# A minibinder against a putative acetyltransferase

The surface covered by the binder ran across several strands of the target, a putative acetyltransferase from Alphaproteobacteria, and onto the neighbouring helices and loops. It presented aromatic and aliphatic side chains among polar and charged ones. The binder was a largely helical miniprotein of 90 residues.

Target sequence: MPEIRKARKDDLVDLMEIWRRSVRATHDFLSESDFRAIEAAVAGSYLPEARLWVAVDGRDSPLAFMGLTAAHIDSLFVDPDARGKGLGAQLVAHARQVAGRRLTLEVNEQNEQALGFYQKMGFAVTGRSPRDGDGRPYPLLHMSLRAP

Starting binder sequence: SETPLEELARLRRRAESGEPLSVEEIRRIARRLKEIYRRHADRAEVRQAIKEIMGILGRRYPEEFKNDPELAHAKGFYEFIRFFALRAQV

Modelled complex:
Amino acid sequence: MPEIRKARKDDLVDLMEIWRRSVRATHDFLSESDFRAIEAAVAGSYLPEARLWVAVDGRDSPLAFMGLTAAHIDSLFVDPDARGKGLGAQLVAHARQVAGRRLTLEVNEQNEQALGFYQKMGFAVTGRSPRDGDGRPYPLLHMSLRAP
Amino acid sequence: SETPLEELARLRRRAESGEPLSVEEIRRIARRLKEIYRRHADRAEVRQAIKEIMGILGRRYPEEFKNDPELAHAKGFYEFIRFFALRAQV
């Protein structure tokens, strides 16, 4: 079973690579310029400040990470080479231990794979934002973990 | 004693006010939004209000968000959250 621990500063290079590899495998619709702009924001702004949990292998090498702020999951990424090992479910289970049963998250309405995963984990859709804060048409589904 | 939503409404009014904000005032708002997010990110209405206020500030003060390192940093954090839905690889 992989161990889950808080991120450290010396993890950030590895977490950035997990992000990069995961997005390249799953977000083929991003233009190269959009990918590079988001990459800069992740490396320079998000990862240094987010409250991160990391799933590590037996050599303490990161395989997956989750951002968890209060009871809100604001990111979850698994290295493509570590897929099929239940790491996403383990990170969600860890979030329940740390922050309780009222977990929340947002997922793009168009991201059917992620939506299916969170529904399997017990999340239900509780709302919808048809536009982001800048008014762009990127609808987000709001999801909450349903109590047993 | 101010609730998070009451504070966000006040910050929104400040962000929309006719009087221009100094870069330091914009920084104070951005810092306060980050603190509110850290405590209340699980509330959808809080997340939405923060996104709206950051949008107002970014549209009104684009040079400040471009040129001030603290504001550029804050913008990048919320742009990541706004653009990426949570992804699980199973």

All structures and binding effects described here were inferred by computation, and none was measured. Each mutant was built on the best design so far, called the working design, and compared with it.

## 1. A85G

The A85G mutant was predicted to bind on par with the starting design. In a loop near the binder's C terminus, A85 had only grazed target E106, V107 and N108, and glycine made similarly faint contact with target D74, S75, E106 and L140. The methyl group apparently contributed little, and the substitution was not kept.

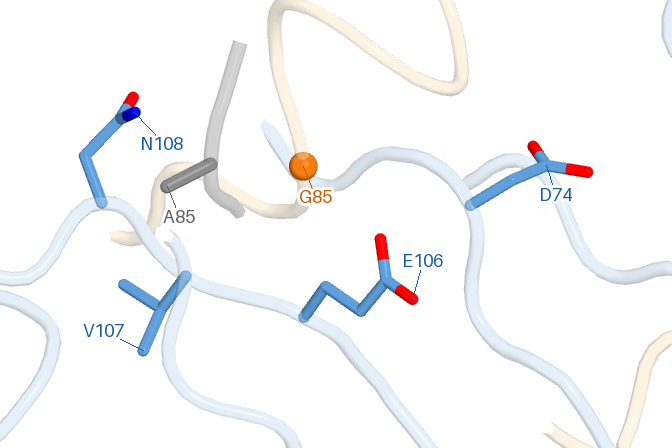
Binder substitution A85G, with the old side chain in gray, the new residue in orange and target D74, E106, V107 and N108 in blue. The close-ups each come from a single predicted structure, whose polar contacts are dashed; some don't hold up in repeat predictions, and the text doesn't count them.

## 2. A41S

With A41S, binding was expected to be poorer. Binder A41, in the loop after helix 2, had rested against target T69 and H72. Serine stayed against H72 but exchanged the packing on T69 for a hydrogen bond to its backbone. That bond may not have repaid the cost of stripping water from the hydroxyl, and alanine was retained.

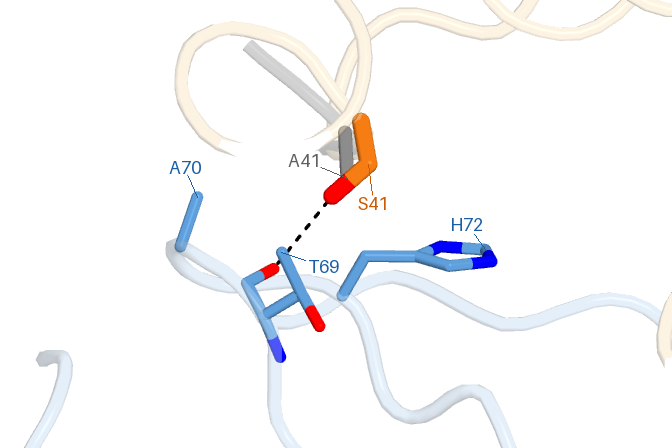
Binder substitution A41S beside target T69, A70 and H72.

## 3. F77Y and R87I

In the model, F77Y with R87I left the binder no more or less attracted to the target. In binder helix 5, tyrosine lay against target S45, Y46 and E49, as phenylalanine had. In the binder's terminal strand, R87 had hydrogen-bonded to target H27, packed against target H27 and F77, and paired with the backbone of target L76, which isoleucine only brushed.

Binder H73 and L86 also lost some packing, so the contacts did not explain the even result. Neither substitution was carried forward.

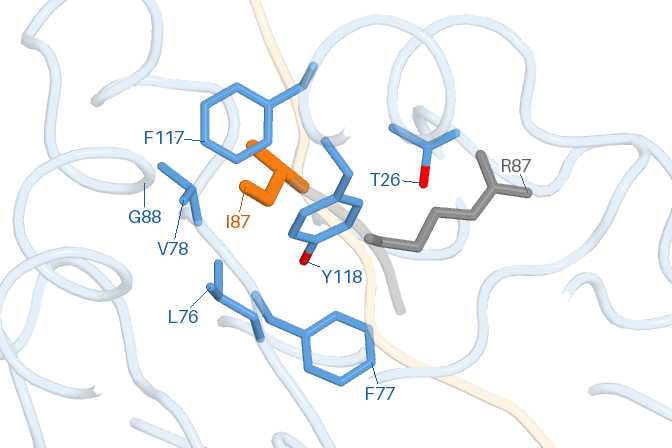
Binder substitution R87I near target T26, L76, F77, V78, F117 and Y118.

## 4. Q89A

The prediction for Q89A was about the same binding as before. Binder Q89, in the terminal strand, had leaned on target V78 and R83, whereas alanine scarcely reached V78. The glutamine contacts therefore seemed to be worth little. The working design was unchanged.

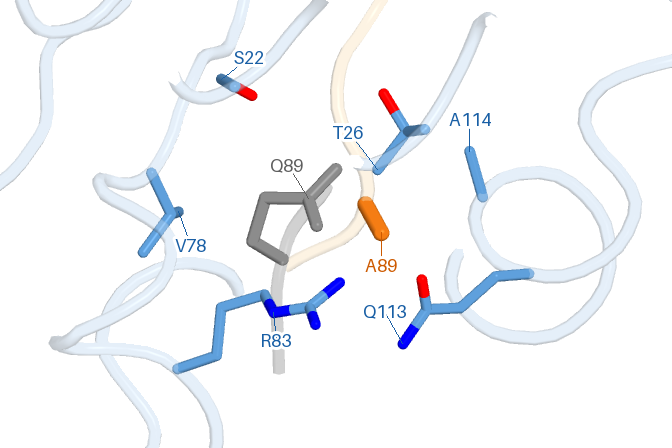
Binder substitution Q89A with target S22, T26, V78, R83 and Q113.

## 5. R87S

Introduced into the binder, R87S improved the predicted affinity. Serine gave up the contacts of arginine with target H27, L76 and F77 and formed a hydrogen bond to target T26. Binder Q89 also settled against T26, while binder F80 lost its packing on target F77.

A small polar side chain may have let the strand sit more comfortably than a long, charged one did. This mutant became the working design.

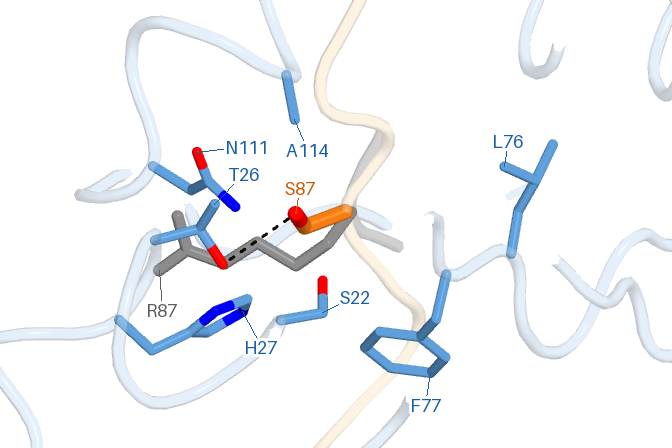
Binder substitution R87S among target T26, H27, L76, F77 and N111.

## 6. R47K and A85L

The mutant carrying R47K and A85L was predicted to bind far more weakly than the working design. In binder helix 3, lysine preserved the hydrogen bond to target H72 and the salt bridge to target E106, but lacked the packing of arginine against both. Binder A85 had rested on target E106, while leucine made only glancing contacts, including with target H27, L76 and F77.

Binder K51 also lost its salt bridge, and binder F83 and Q89 lost packing. The bulkier leucine may have displaced the loop, although its effect could not be separated from that of R47K. Both were discarded.

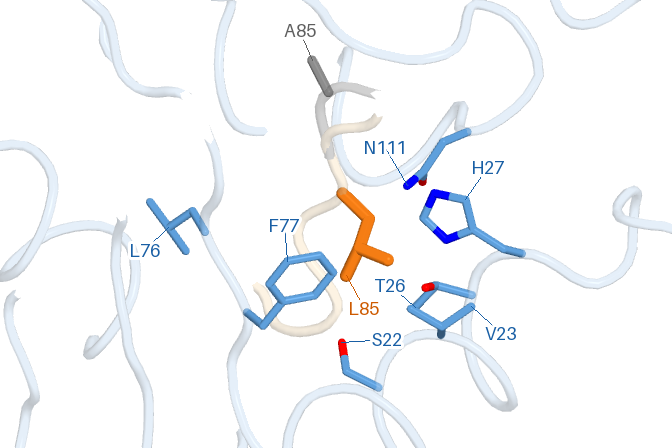
Binder substitution A85L, with the old binder laid onto the new pose, near target V23, T26, H27, L76, F77 and N111.

## 7. F83R and S87I

With F83R and S87I, poorer binding was expected. At the end of binder helix 5, F83 had packed against target R136 and made a backbone hydrogen bond to target N108. Arginine formed a salt bridge with target D134 but brought its positive charge close to that of R136.

Isoleucine, having no hydroxyl, lost the hydrogen bond to target T26 and only skimmed target L76 and F77. Either the repulsion or the lost bond could have contributed, and neither substitution was kept.

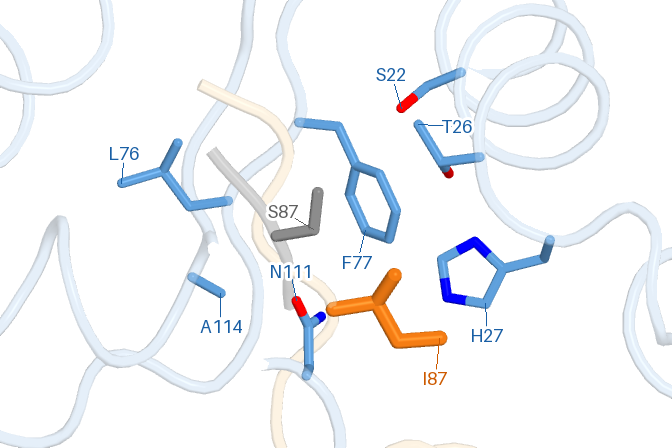
Binder substitution S87I among target T26, H27, L76, F77 and N111.

## 8. A41N, D42I and F80W

Together, A41N, D42I and F80W made the modelled binder far less inclined to hold the target. Binder loop residues A41 and D42 had covered target T69, A71 and H72, and F80 in helix 5 had nestled against target V42, Y46 and S75.

The mutant could not be placed reliably on the target, so its contacts were unknown. Larger side chains at positions 41 and 80 may have crowded the interface, but no single substitution could be blamed. All three were dropped.

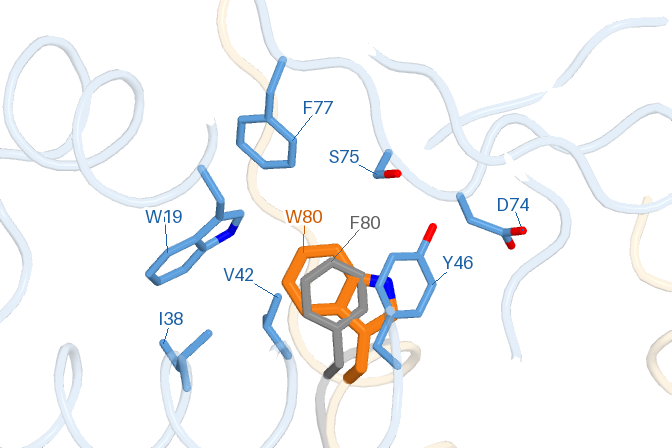
Binder substitution F80W with target W19, I38, V42, Y46, S75 and F77.

## 9. K51R

For K51R, the computed result was essentially unchanged binding. Both lysine and arginine reached from binder helix 3 to form a salt bridge with target E106, consistent with their shared charge. Binder I81 gained packing on target Y46 without evident benefit, and lysine was retained.

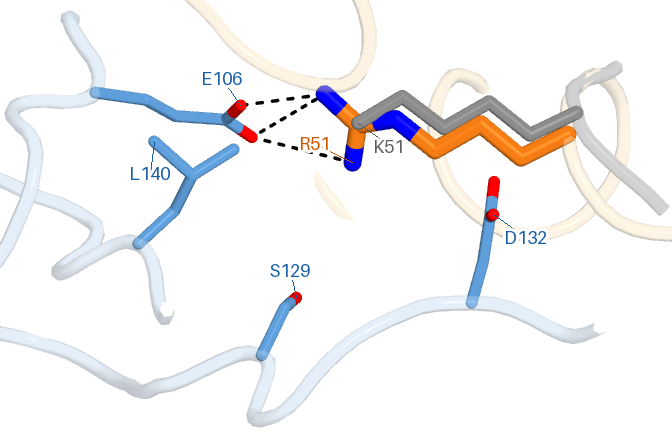
Binder substitution K51R near target E106, S129, D132 and L140.

## 10. F83E

Placed in the working design, F83E conserved the predicted affinity. Glutamate lost the packing on target R136 and the backbone hydrogen bond to target N108, and it sat near the like charge of target D132. These changes looked unfavorable and did not account for the outcome, although they suggested that the ring was dispensable. The substitution was not adopted.

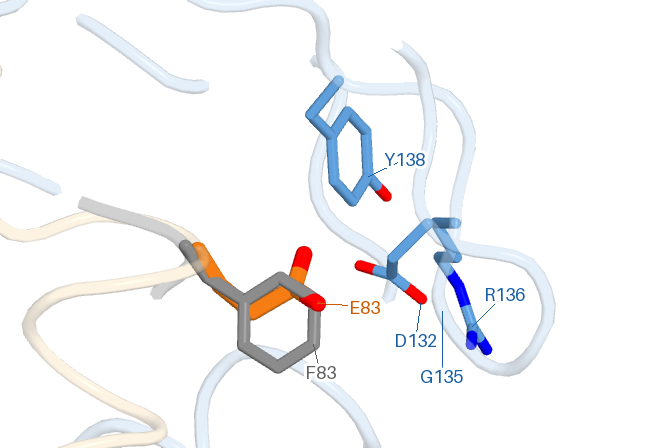
Binder substitution F83E beside target D132, G135, R136 and Y138.

## 11. F77Y and R82M

The mutant combining F77Y and R82M, both in helix 5, was predicted to bind more strongly than the working design. Binder F77 had been lying against target Y46 and E49, and tyrosine extended this contact to target S45. Binder position 82 stayed peripheral, with arginine grazing target D132, G135 and L140 and methionine grazing target R131 and L140.

Binder I81 gained packing on target Y46, while binder K51 lost its salt bridge to target E106 and binder F83 its packing on target R136. The helix may have seated better against Y46, but neither substitution was tested alone, and F77Y had earlier been part of a neutral pair. Both were carried forward.

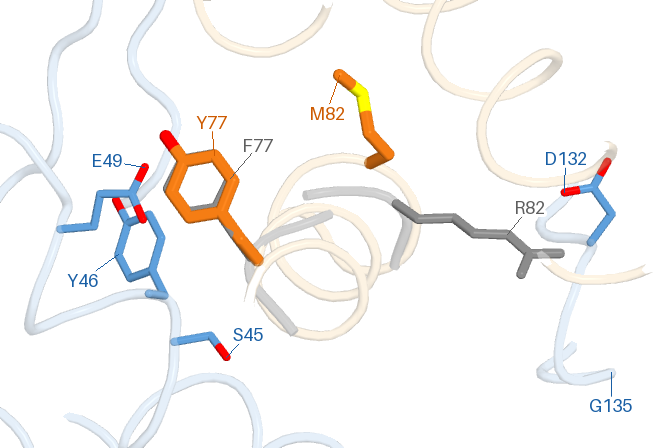
Binder substitutions F77Y and R82M with target S45, Y46, E49, D132 and G135.

## 12. A85G, L86A and Q89F

With A85G, L86A and Q89F, binding was expected to be better. In the binder loop, G85 traded packing on target L140 for a backbone hydrogen bond to target N108. A86 kept the contact of leucine with target S75 and added backbone pairing with target E106. In the strand, where Q89 had rested only on target R83, phenylalanine also spread over target A25, T26, P80 and Q113.

Binder F84 gained packing on target V23 and F77, and binder S87 gained a hydrogen bond to target N111. Smaller loop residues may have let the backbone approach while the new ring anchored the strand. The credit could not be divided, though A85G alone had been neutral earlier. All three entered the working design.

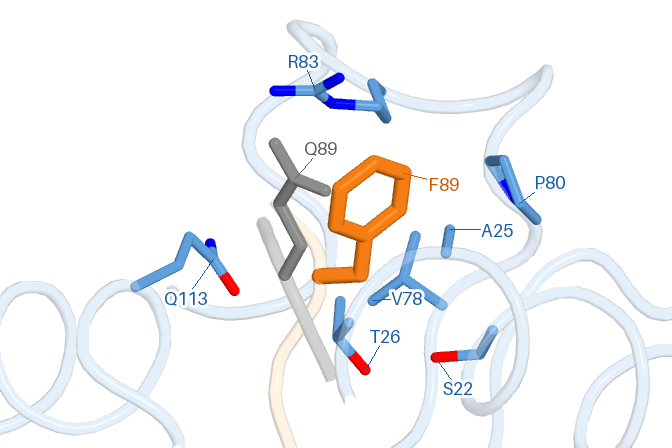
Binder substitution Q89F among target A25, T26, P80, R83 and Q113.

## 13. F84Y

As modelled, F84Y neither tightened nor loosened the binder's hold. Binder loop residue F84 had occupied a largely hydrophobic pocket formed by target W19, V23, H27, L30, I38 and F77. Tyrosine lay instead against target I38, R136 and Y138, perhaps because its hydroxyl suited the pocket poorly.

Hydrogen bonds from binder H73 to target G44 and from binder G85 to target N108 also disappeared. The contacts left the neutral outcome largely unexplained, and phenylalanine stayed.

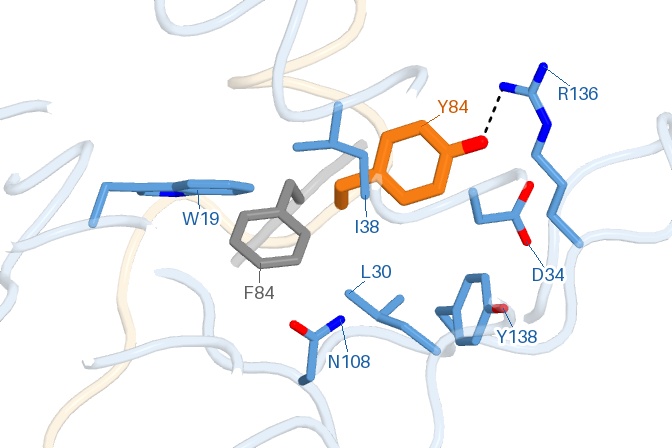
Binder substitution F84Y with target W19, L30, I38, R136 and Y138.

## 14. G76A and I81V

The prediction for G76A with I81V was about the same binding. In helix 5, alanine packed against target A41, which glycine had hardly reached, and valine retained the contacts of isoleucine with target Y46 and D74. Binder D42 gained packing on target H72, while the hydrogen bonds to target G44 and N108 were lost. Gains and losses may have offset each other, and the pair was not kept.

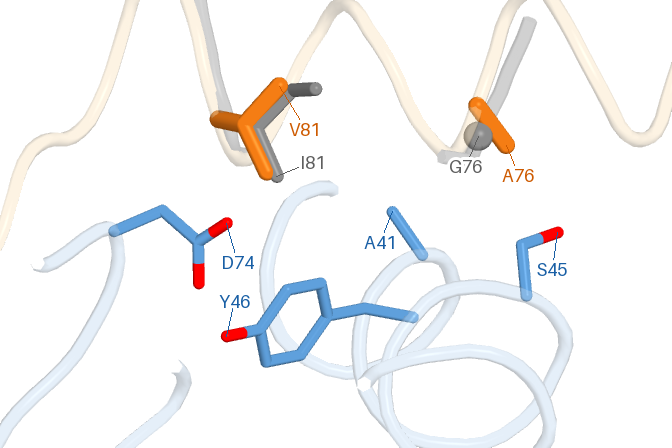
Binder substitutions I81V and G76A beside target A41, S45, Y46 and D74.

## 15. A44P, G85A and S87R

Introduced together, A44P, G85A and S87R compromised the predicted affinity. Proline in binder helix 3 lost a faint contact with target H142. Alanine at binder position 85 packed against target E106 and L140 but lacked the backbone hydrogen bond to target N108.

Binder S87 had paired with target L76, rested on target F77 and hydrogen-bonded to target N111. Arginine instead bonded to the backbone of target D74 and E106 and lay along E106 and V107. Binder A88 and F89 gained some packing, R47 and F84 lost some, and H73 lost its bond to target G44. The result agreed with the earlier preference for serine over arginine without isolating it, and the mutant was set aside.

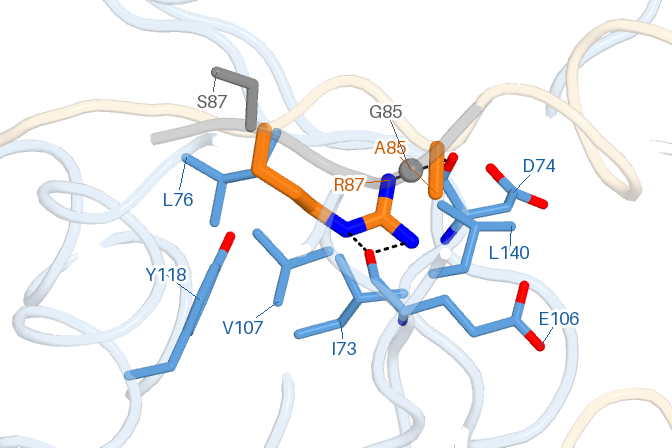
Binder substitutions S87R and G85A near target D74, L76, E106, V107 and L140.

## 16. F84V

The F84V mutant was predicted to bind more weakly than the working design. Valine still met target I38 and F77 but no longer reached target W19, V23, H27 or L30. Binder F80 picked up contact with W19, and binder H73 lost its bond to target G44. Although hydrophobic, valine was probably too small to replace an aromatic ring, and F84 was retained.

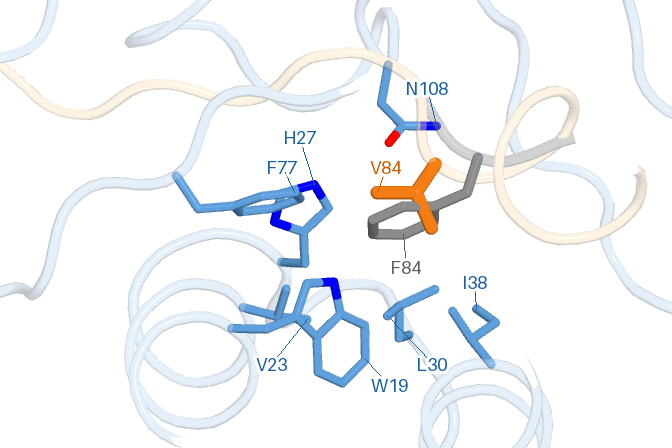
Binder substitution F84V among target W19, V23, H27, L30, I38 and F77.

## 17. Y37H, K51V and F89Y

With Y37H, K51V and F89Y, binding was expected to be poorer. In binder helix 2, histidine stayed against target T69 but lost the hydrogen bond that the longer tyrosine had made to target D74. Binder K51 had only brushed target S129 and D132, and valine made no lasting contact. Binder Y89 held on to target T26, R83 and Q113 but not A25 or P80.

Packing of binder A41 on target H72 and of binder R47 on target E106 was also lost. The decline could not be assigned to one substitution, and none was kept.

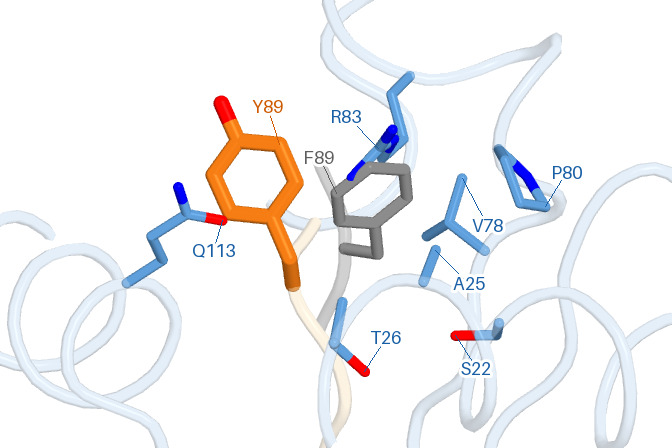
Binder substitution F89Y with target A25, T26, P80, R83 and Q113.

## The final design and what the target favored

The best design was mutant 12, which carried F77Y, R82M, A85G, L86A, R87S and Q89F. It was predicted to bind far better than the starting design, and its interface was modelled with confidence.

Final binder sequence: SETPLEELARLRRRAESGEPLSVEEIRRIARRLKEIYRRHADRAEVRQAIKEIMGILGRRYPEEFKNDPELAHAKGYYEFIMFFGASAFV

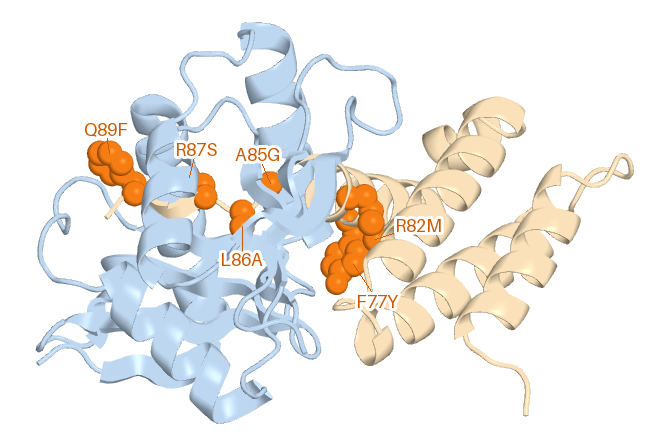
The final complex, with the target in pale blue, the binder in pale orange and the side chains that differ from the start as orange spheres.

The predictions favored aromatic side chains along the binder's C-terminal region. Y77 and F80 lay against target Y46, F84 filled the pocket lined by target W19, V23 and I38, and F89 covered the patch around target T26 and P80. The evidence was most direct at position 84, where tyrosine was tolerated and valine was unfavorable.

Between F84 and F89, the predictions favored small residues. Binder G85, A86, S87 and A88 made backbone hydrogen bonds to target N108, E106 and L76, and binder A88 and V90 rested on target F117. Only serine at position 87 was shown to help on its own.

Elsewhere, the favored design kept binder Y37 bonded to target D74, a small nonpolar A41 against target T69 and H72, and R47 engaging target H72 and E106. Binder K34 and H73, both contacting target E49, were never varied, whereas positions 51 and 83 each tolerated a single substitution. The predictions argued against serine at position 41 and valine at 84 and, less certainly because the changes came in groups, against bulky residues at 85 and 87 or larger ones at 41 and 80.